Engineer: The target is a bacterial NlpC/P60 domain-containing protein, possibly just one domain of it, and the binder is an antibody Fv.

Target sequence: MWGGNSAKGCDCSGFVQTVYKANGIQLPRDARQQALKGKQIIPADDFSNVEPGDLLFFGTGNRITHVGLSLGGYRFIHQDSEVRLSSFDEHDPDFSAYRKRTFKRIQRILK

Starting Fv: VH: EVQLVESGGGLMRPGGSLKLSCAASGFTSSNYNDSWVRQTPEKRLEWVAYIDVFDVFIYYADTEKGRFTISRDNAKNTLYLQLSSLKIEDTAMYYCVRTYMRGGRVEYWGQGTSVTVSS VL: DIKMTQSPSSMYASLGERVTFTCKASQDVKDFLSWFQQRPGKSPKTLIYRASNLADGVPSRFSGSGSGQDYSLTISSLEYEDMGVYFCLQHYELLYTFGGGTKLELK

Predicted starting complex, target first:
Amino acid sequence: MWGGNSAKGCDCSGFVQTVYKANGIQLPRDARQQALKGKQIIPADDFSNVEPGDLLFFGTGNRITHVGLSLGGYRFIHQDSEVRLSSFDEHDPDFSAYRKRTFKRIQRILK
Amino acid sequence: EVQLVESGGGLMRPGGSLKLSCAASGFTSSNYNDSWVRQTPEKRLEWVAYIDVFDVFIYYADTEKGRFTISRDNAKNTLYLQLSSLKIEDTAMYYCVRTYMRGGRVEYWGQGTSVTVSS
Amino acid sequence: DIKMTQSPSSMYASLGERVTFTCKASQDVKDFLSWFQQRPGKSPKTLIYRASNLADGVPSRFSGSGSGQDYSLTISSLEYEDMGVYFCLQHYELLYTFGGGTKLELK
Repeated sequence: MWGGNSAKGCDCSGFVQTVYKANGIQLPRDARQQALKGKQIIPADDFSNVEPGDLLFFGTGNRITHVGLSLGGYRFIHQDSEVRLSSFDEHDPDFSAYRKRTFKRIQRILK
Repeated sequence: EVQLVESGGGLMRPGGSLKLSCAASGFTSSNYNDSWVRQTPEKRLEWVAYIDVFDVFIYYADTEKGRFTISRDNAKNTLYLQLSSLKIEDTAMYYCVRTYMRGGRVEYWGQGTSVTVSS
Repeated sequence: DIKMTQSPSSMYASLGERVTFTCKASQDVKDFLSWFQQRPGKSPKTLIYRASNLADGVPSRFSGSGSGQDYSLTISSLEYEDMGVYFCLQHYELLYTFGGGTKLELK
């Protein structure tokens, strides 16, 4: 499990790649390359235009280091040591202050 | 009880600079988008600058591009607008607006701070 | 930018009258449309969000309707405190834009 994969299987971008492959769509292996695919989404104030399947990218400075898969709105699923649910909403039990602080970009692959 | 208080307005000459502040108090969540909105002497409302909850999406009106800078100090719970290269048409009441997105859309408005630009 | 057009620019109405304000967007704004009231000397206050939802603390005599490009605000029975200017706002697409406002004056 070397080369960016977790000890439990695959890393964040590999997780996304696997999900999209199961739906007949090929994505790059690396999160930085995934961040260049599809159409950039500018979220509405309430994230109401963020749809299930949209890719959420995270990082520090100008560097993308992590990717998750939106469940619509503020909630998303990602591989982060394990597959987990997270949210940008402080009132959700799965709120992640770290992911809120490091959020960078949204890309829509699905038409 | 939530409150937004703007300050830093004043009378300026064309080409001058000002820094507006908006002190927020009573807010228990950090899940806000913040904006500056101005009302001209003709009573038109104009969205001037926007900063999202993530500090990622920052937008300015085309007429203000390159002259104004929105910023936020979350530790001090304070929103800023740096106005530079002021023009007479920048004369307005400047409001800070905080938008909360839980259970609906709620805009909290300050009372405004006045900026007058005249020669 | 999405242009928001409000008509009329001003109106007179009597207490108890039904009053309707209209707002037209230059494109479909997908119900991301809010209505604001500005009383004389005060900051704007949200009345309606997402085209038809009444904001907290707003009297039930206010209602919003419409879709696509055409939206309306209705006061079912005008009261003295309803004097002021009414603005629509699209928040579908940054930069967000206001309509020009409709001034309501009581007879």

Where is the site?

Analyst: Mostly on target loops: Gln40 to Asn49, Tyr74, Phe88 to His91, and Phe103, with helical Lys100 and strand residue Lys104 alongside. Numbering is sequential along each chain, not by an antibody scheme, and residues without a heavy-chain or light-chain label are the target's. All structures and outcomes here are a structural model's predictions, plausible but unverified.

Engineer: The first trial makes heavy-chain T99R and G104S in CDR-H3. The threonine grazes Asp45, and the glycine has no lasting contact. Do these edits make a better binder?

Analyst: Yes, a far better one in the predictions, and it becomes the incumbent. The arginine forms a salt bridge with Asp45, while the serine makes no steady contact. Heavy-chain Asn31, Tyr100 and Met101 gain hydrogen bonds to Glu90, His91 and Tyr74 respectively, though heavy-chain Ser30 loses some of its bonding. Charge pairing is the likeliest help, but neither edit is isolated.

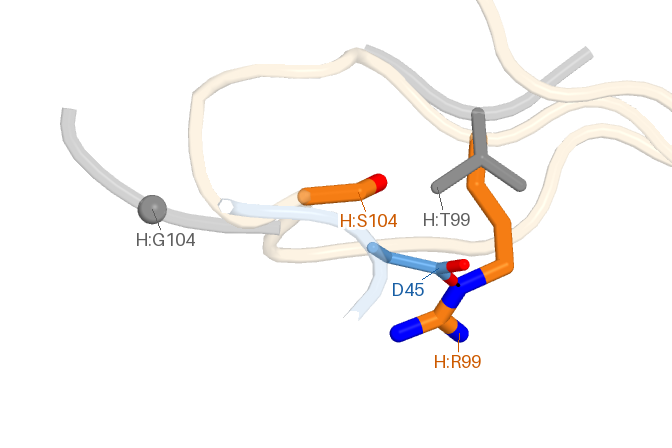
Heavy-chain T99R and G104S near Asp45, with old side chains gray, new ones orange and target residues blue. Here and below, any dashes link polar atoms that lie close in one sampled model; the text counts only contacts that most of the models share.

Engineer: Next come heavy-chain F54I and Y100K. The CDR-H2 phenylalanine nestles among Phe47, Phe88, Lys100 and Phe103, and the tyrosine hydrogen-bonds to His91. What is your verdict?

Analyst: Unfavourable; predicted binding falls sharply, and the incumbent stays. No reliable pose emerges. Isoleucine may fill that aromatic patch poorly, and lysine may not replace the tyrosine's bond.

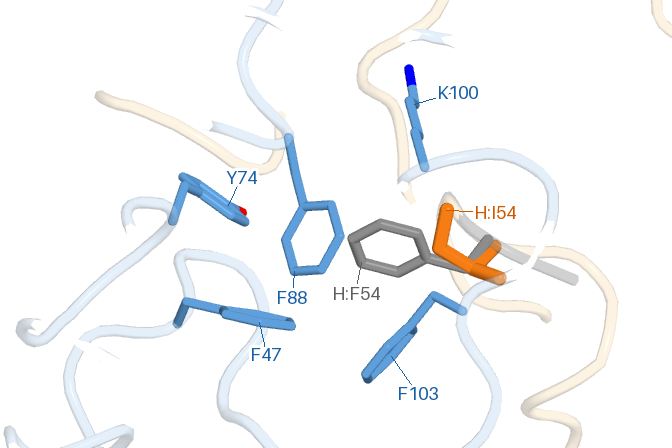
Heavy-chain F54I laid onto the earlier pose, with Phe47, Tyr74, Phe88, Lys100 and Phe103.

Engineer: Take light-chain F32Y and Y96P. The CDR-L1 phenylalanine brushes Ser48, and the CDR-L3 tyrosine rests against Asp45 and hydrogen-bonds to it. Would this mature affinity?

Analyst: No, it badly erodes predicted affinity, so neither edit is kept. The Fv cannot be placed with confidence. Proline might distort CDR-L3, though the added hydroxyl could also be responsible.

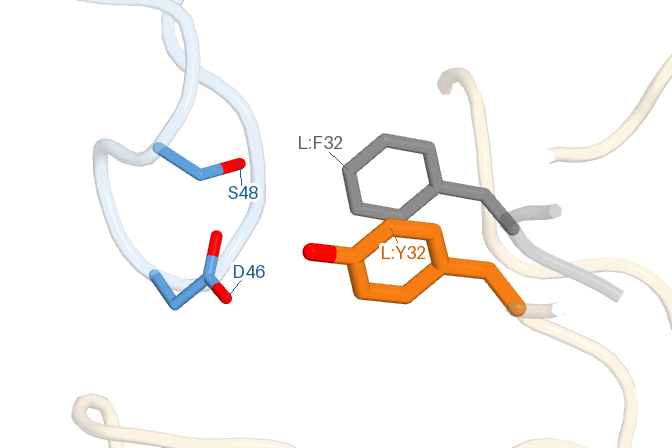
Light-chain F32Y with Asp46 and Ser48.

Engineer: Now heavy-chain V53D and V56G, both in CDR-H2. The first valine skims Lys100, and the second lies against Phe103 and Lys104. Is the binder better?

Analyst: No, it is predicted to be much worse, with no trustworthy pose, and the incumbent holds. Glycine removes a hydrophobic side chain and may loosen the loop, while aspartate brings charge next to the aromatic patch.

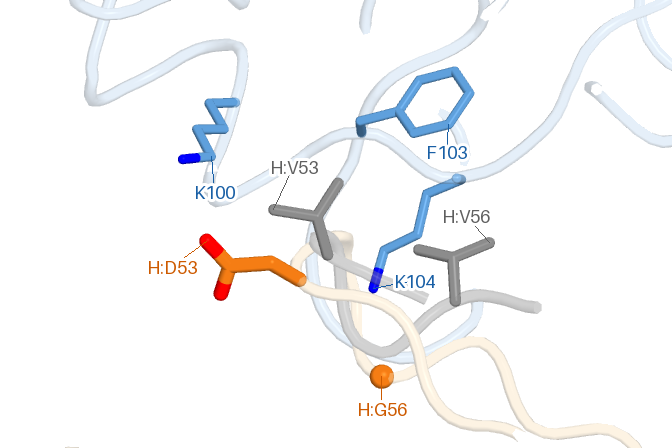
Heavy-chain V53D and V56G laid onto the earlier pose, with Lys100, Phe103 and Lys104.

Engineer: Consider heavy-chain R99T and Y100D. The arginine pairs with Asp45, and the tyrosine bonds to His91. How do you judge them?

Analyst: Unfavourably; computed binding drops steeply, the pose is uncertain, and both are discarded. Removing a positive charge and adding a negative one plausibly suits this acidic surface poorly.

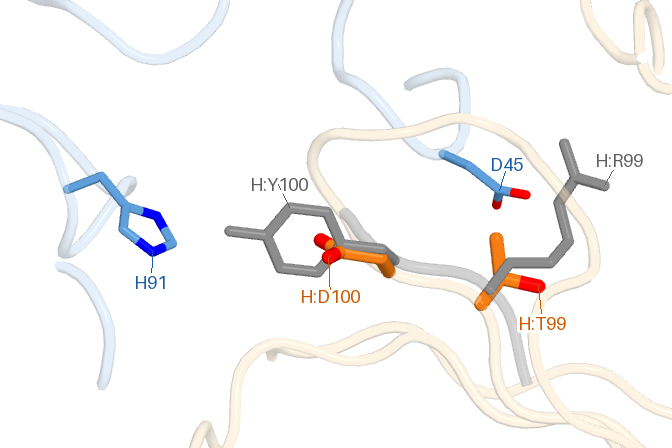
Heavy-chain R99T and Y100D with Asp45 and His91.

Engineer: What about heavy-chain R102K with light-chain F32H? In the incumbent, the arginine forms salt bridges with Asp89 and Asp92, and the phenylalanine just reaches Ser48. Is this affinity-maturing?

Analyst: Yes, predicted affinity improves, and both edits carry forward. The lysine keeps the Asp89 bridge, gives up Asp92 and leans on Tyr74. The histidine hydrogen-bonds to Ser48, and light-chain Arg50 gains a bridge to Asp46. A polar ring may suit this polar loop, though the edits' shares are unknown.

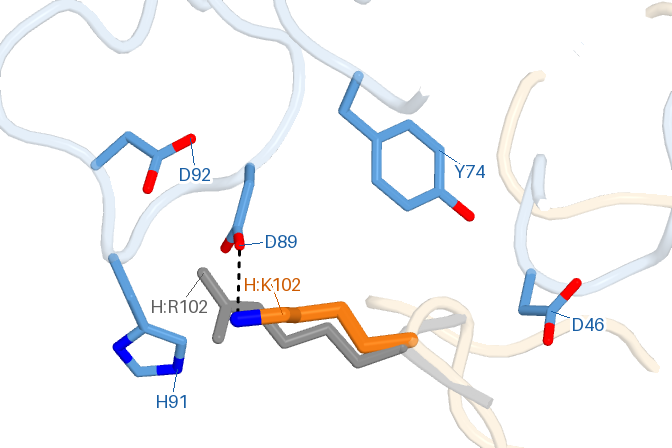
Heavy-chain R102K with Asp46, Tyr74, Asp89, His91 and Asp92.

Engineer: The next trial pairs heavy-chain V53D with light-chain E93W. The valine is in faint contact with Lys100, and the CDR-L3 glutamate has no steady partner. Do we get a better binder?

Analyst: No, a far worse one by prediction, with no dependable pose, so the incumbent remains. Both trials containing heavy-chain V53D end this way, which casts suspicion on it. The valine may support its loop's shape.

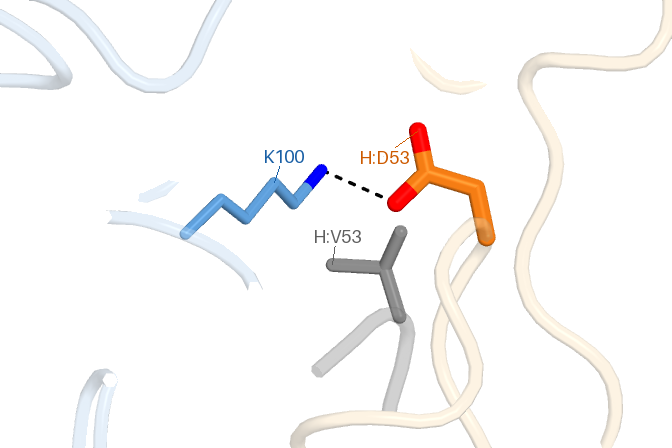
Heavy-chain V53D with Lys100.

Engineer: Then heavy-chain Y100S and light-chain H32F. The tyrosine hydrogen-bonds to His91, and the histidine to Ser48. Your verdict?

Analyst: Unfavourable; expected binding goes far down, the pose is unresolved, and neither is retained. Phenylalanine cannot make the histidine's bond, but earlier designs dock with it there. That suggests losing the tyrosine matters more, perhaps because serine is too short to reach His91.

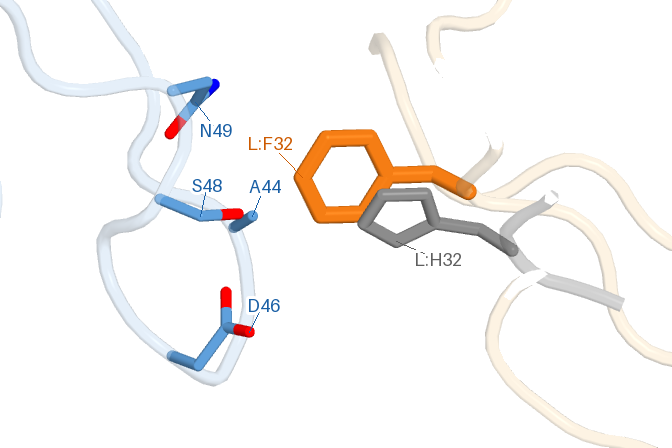
Light-chain H32F with Ala44, Asp46, Ser48 and Asn49.

Engineer: Suppose we make light-chain E93W and L94A. The glutamate holds no lasting contact, and the leucine grazes Ile42. Would affinity mature?

Analyst: Yes, modelled affinity rises, giving a new incumbent. The tryptophan has no steady contact, and the alanine only brushes Ile42 and Pro43. The gains lie elsewhere: light-chain His32 bonds to Asp46, light-chain His91 bonds to Asp45, and light-chain Tyr92 meets Asn49. Shedding a negative charge may let the light chain settle against this acidic loop. The edited residues' own contacts don't explain the result.

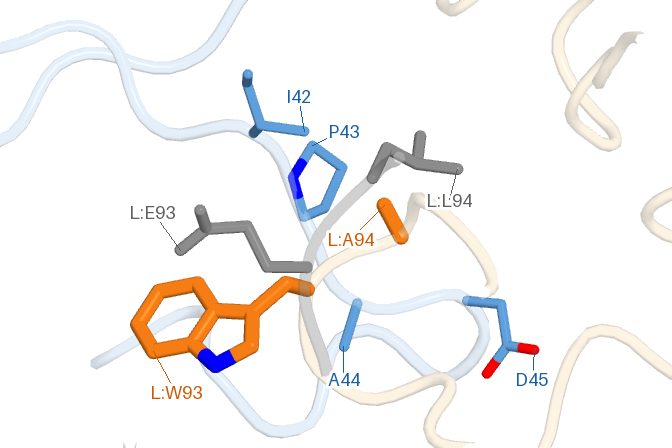
Light-chain E93W and L94A, with the old binder laid onto the new pose, near Ile42, Pro43, Ala44 and Asp45.

Engineer: Next are heavy-chain N31W and Y50K. The CDR-H1 asparagine hydrogen-bonds to Glu90 and Lys100, and the CDR-H2 tyrosine hardly reaches Asp45. Do they improve the binder?

Analyst: No, it is computed to be much worse, and the incumbent stands. The tryptophan spreads over Tyr74, Phe88 to Glu90, and Lys100, keeping only the Glu90 bond, and the lysine bridges to Asp45. But heavy-chain Asn33 trades its bond to Asp45's backbone for one to the side chain, heavy-chain Phe54 loses Tyr74, and heavy-chain Val56 loses Phe103. The new contacts may displace better ones.

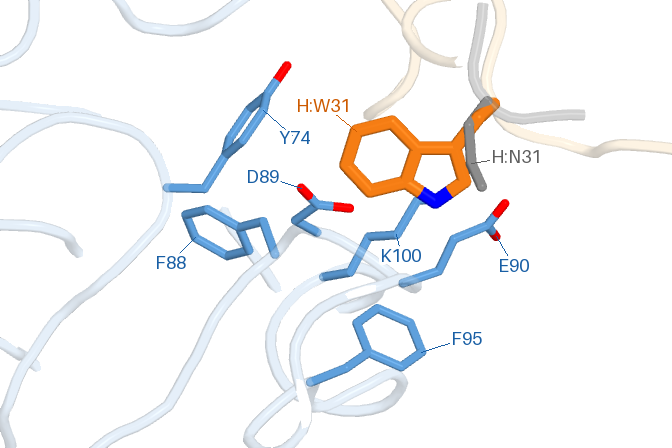
Heavy-chain N31W with Tyr74, Phe88, Asp89, Glu90, Phe95 and Lys100.

Engineer: Now heavy-chain N33A and light-chain A94M. The asparagine hydrogen-bonds to Asp45's backbone, and the alanine skims Ile42 and Pro43. How would you rate them?

Analyst: Unfavourable; predicted binding suffers greatly, so both are dropped. The methionine settles against Ile42, but the new alanine has no steady contact. Heavy-chain Phe54 loses Tyr74, heavy-chain Met101 loses Phe88, and light-chain His91 releases Asp45. The asparagine probably helps hold the target loop in register.

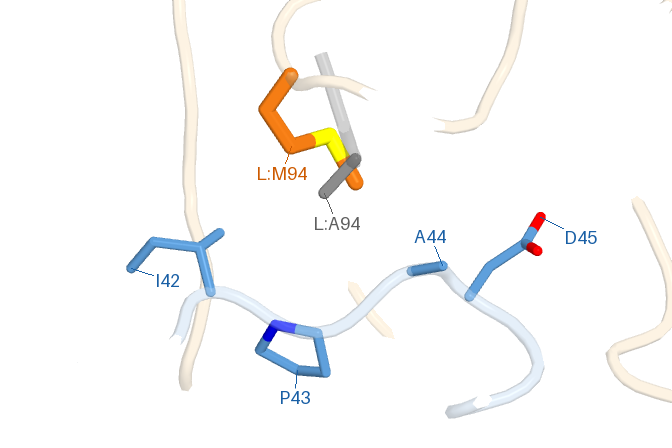
Light-chain A94M with Ile42, Pro43, Ala44 and Asp45.

Engineer: Take heavy-chain V56S and M101P. The valine sits against Phe103 and Lys104. The methionine covers Tyr74 and Phe88, and its backbone hydrogen-bonds to Tyr74. Does this pair mature affinity?

Analyst: No, computed affinity erodes severely, leaving the incumbent in place. The pose shifts. The serine bonds to the backbone of Arg101 and Phe103, and its own backbone to Lys104, but the proline loses steady contact. Heavy-chain Asn31 lets go of Glu90 and Lys100, and heavy-chain Asn33 of Asp45's backbone. The new polar bonds apparently cannot repay those losses and the missing hydrophobic cover.

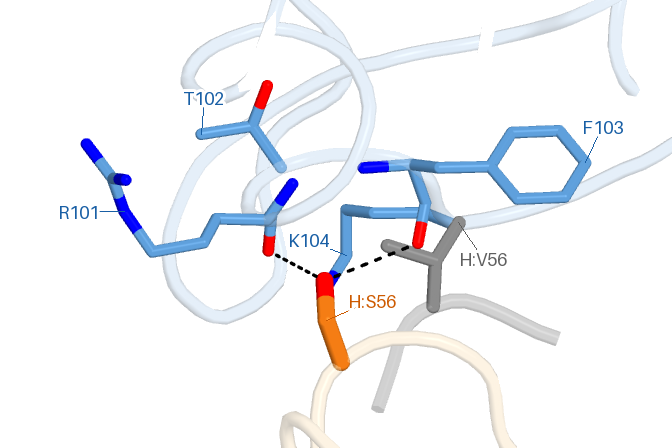
Heavy-chain V56S, with the old binder laid onto the new pose, near Arg101, Thr102, Phe103 and Lys104.

Engineer: What of heavy-chain N31D and V56L? The asparagine bonds to Glu90 and Lys100, and the valine touches Phe103 and Lys104. Is this a better binder?

Analyst: No, the prediction is far worse, without a credible pose, and neither edit stays. Aspartate may repel Glu90, and leucine, though still hydrophobic, may fit the valine's space poorly.

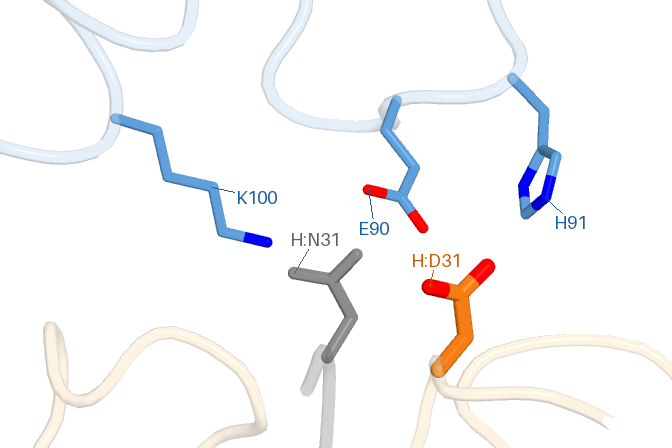
Heavy-chain N31D with Glu90, His91 and Lys100.

Engineer: Consider light-chain A94Y and Y96L. The alanine lightly contacts Ile42 and Pro43, and the tyrosine hydrogen-bonds to Asp45. What verdict would you give?

Analyst: Favourable; predicted binding goes up, and this becomes the incumbent. The new tyrosine rests on Ile42, while the leucine has no steady contact. Light-chain Tyr92 leaves Asn49 and forms a backbone-to-backbone bond with Asp45, and heavy-chain Asn33 adds a bond to that aspartate's side chain. Light-chain His32 loses its Ser48 bond but lies against Asp46. CDR-L3 seems to reseat, compensating for the old tyrosine's bond. Covering Ile42 is probably not the whole reason, since methionine does that too.

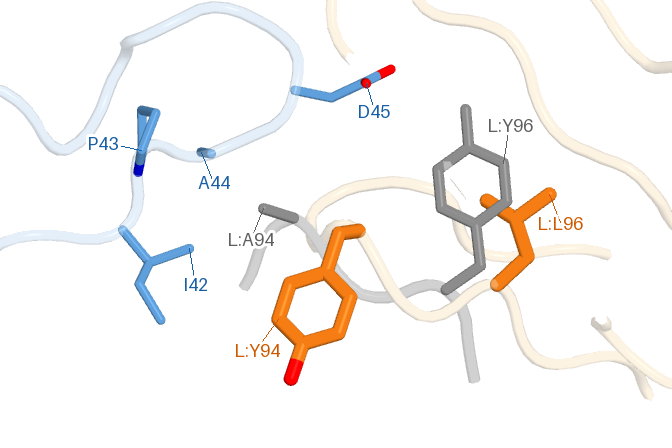
Light-chain A94Y and Y96L with Ile42, Pro43, Ala44 and Asp45.

Engineer: Then heavy-chain M101R and light-chain R50K. The methionine engages Tyr74 and Phe88, and the CDR-L2 arginine now only grazes Asp46. Are these affinity-maturing?

Analyst: No, expected affinity falls a long way, and the incumbent is unchanged. The lysine still grazes Asp46. The new arginine bridges to Asp89 but abandons the aromatic rings. Heavy-chain Asn31 loses Lys100, heavy-chain Asn33 loses Asp45's backbone, and heavy-chain Phe54 loses Tyr74. A salt bridge looks like a poor trade for hydrophobic packing here.

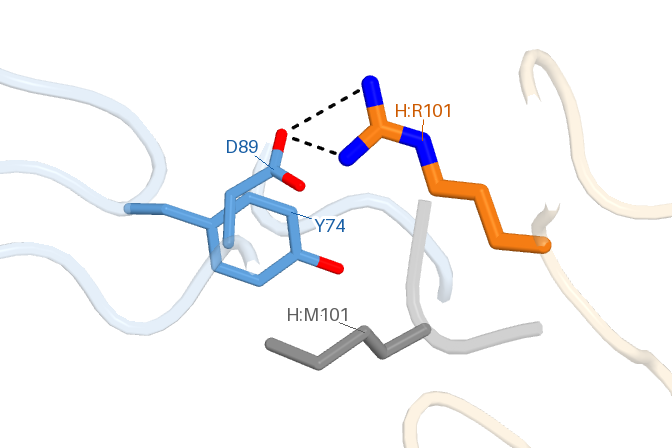
Heavy-chain M101R, with the old binder laid onto the new pose, near Tyr74 and Asp89.

Engineer: And heavy-chain V56N with M101V? The existing valine lies against Phe103 and Lys104, and the methionine spans Tyr74 and Phe88. Does the binder improve?

Analyst: No, it is modelled as much worse, so both edits are set aside. The asparagine touches Lys104 and bonds to its backbone, but leaves Phe103. The new valine reaches only Tyr74, without the backbone bond, and heavy-chain Tyr100 loses His91. Reduced cover of the aromatic patch is the likely cost.

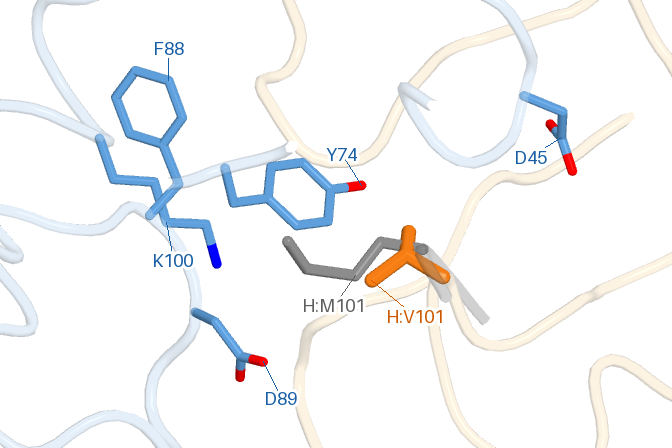
Heavy-chain M101V with Asp45, Tyr74, Phe88, Asp89 and Lys100.

Engineer: Which design is best overall?

Analyst: The incumbent from the fourteenth trial, with a confident interface and far better predicted binding than the start. It carries heavy-chain T99R, R102K and G104S, and light-chain F32H, E93W, L94Y and Y96L.

Final Fv: VH: EVQLVESGGGLMRPGGSLKLSCAASGFTSSNYNDSWVRQTPEKRLEWVAYIDVFDVFIYYADTEKGRFTISRDNAKNTLYLQLSSLKIEDTAMYYCVRRYMKGSRVEYWGQGTSVTVSS VL: DIKMTQSPSSMYASLGERVTFTCKASQDVKDHLSWFQQRPGKSPKTLIYRASNLADGVPSRFSGSGSGQDYSLTISSLEYEDMGVYFCLQHYWYLLTFGGGTKLELK

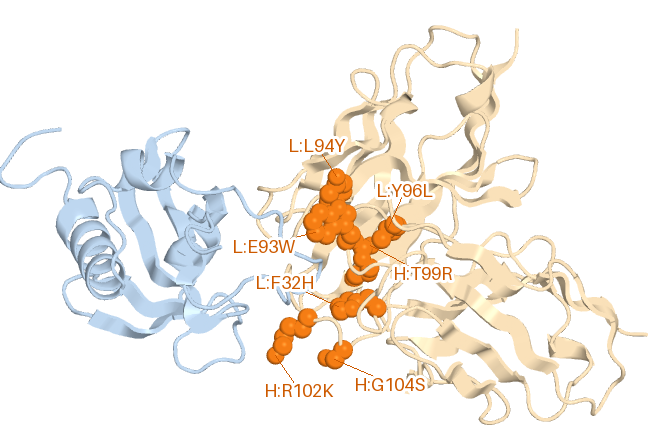
The final complex, with the target pale blue, the binder pale orange and side chains that differ from the start as orange spheres.

Engineer: What does this target want from a binder?

Analyst: The predictions favor hydrophobic cover of its aromatic patch: heavy-chain Phe54 among Phe47, Tyr74, Phe88 and Phe103, heavy-chain Val56 and Phe57 on Phe103, and the long, uncharged heavy-chain Met101 across Tyr74 and Phe88. Ile42 takes aromatic rings from heavy-chain Tyr59 and light-chain Trp93 and Tyr94.

They also favor positive charges at heavy-chain 99 and 102, facing Asp45 and Asp89, and neutral hydrogen-bonders nearby: heavy-chain Asn31 for Glu90 and Lys100, heavy-chain Asn33 for Asp45, heavy-chain Tyr100 for His91, and light-chain His32 for Asp46.

Since every edit comes paired, the cautions are inferences. The predictions weigh against aspartate at heavy-chain 31, 53 or 100, against proline at heavy-chain 101 or light-chain 96, and against adding polar contacts at the expense of the aromatic patch's cover.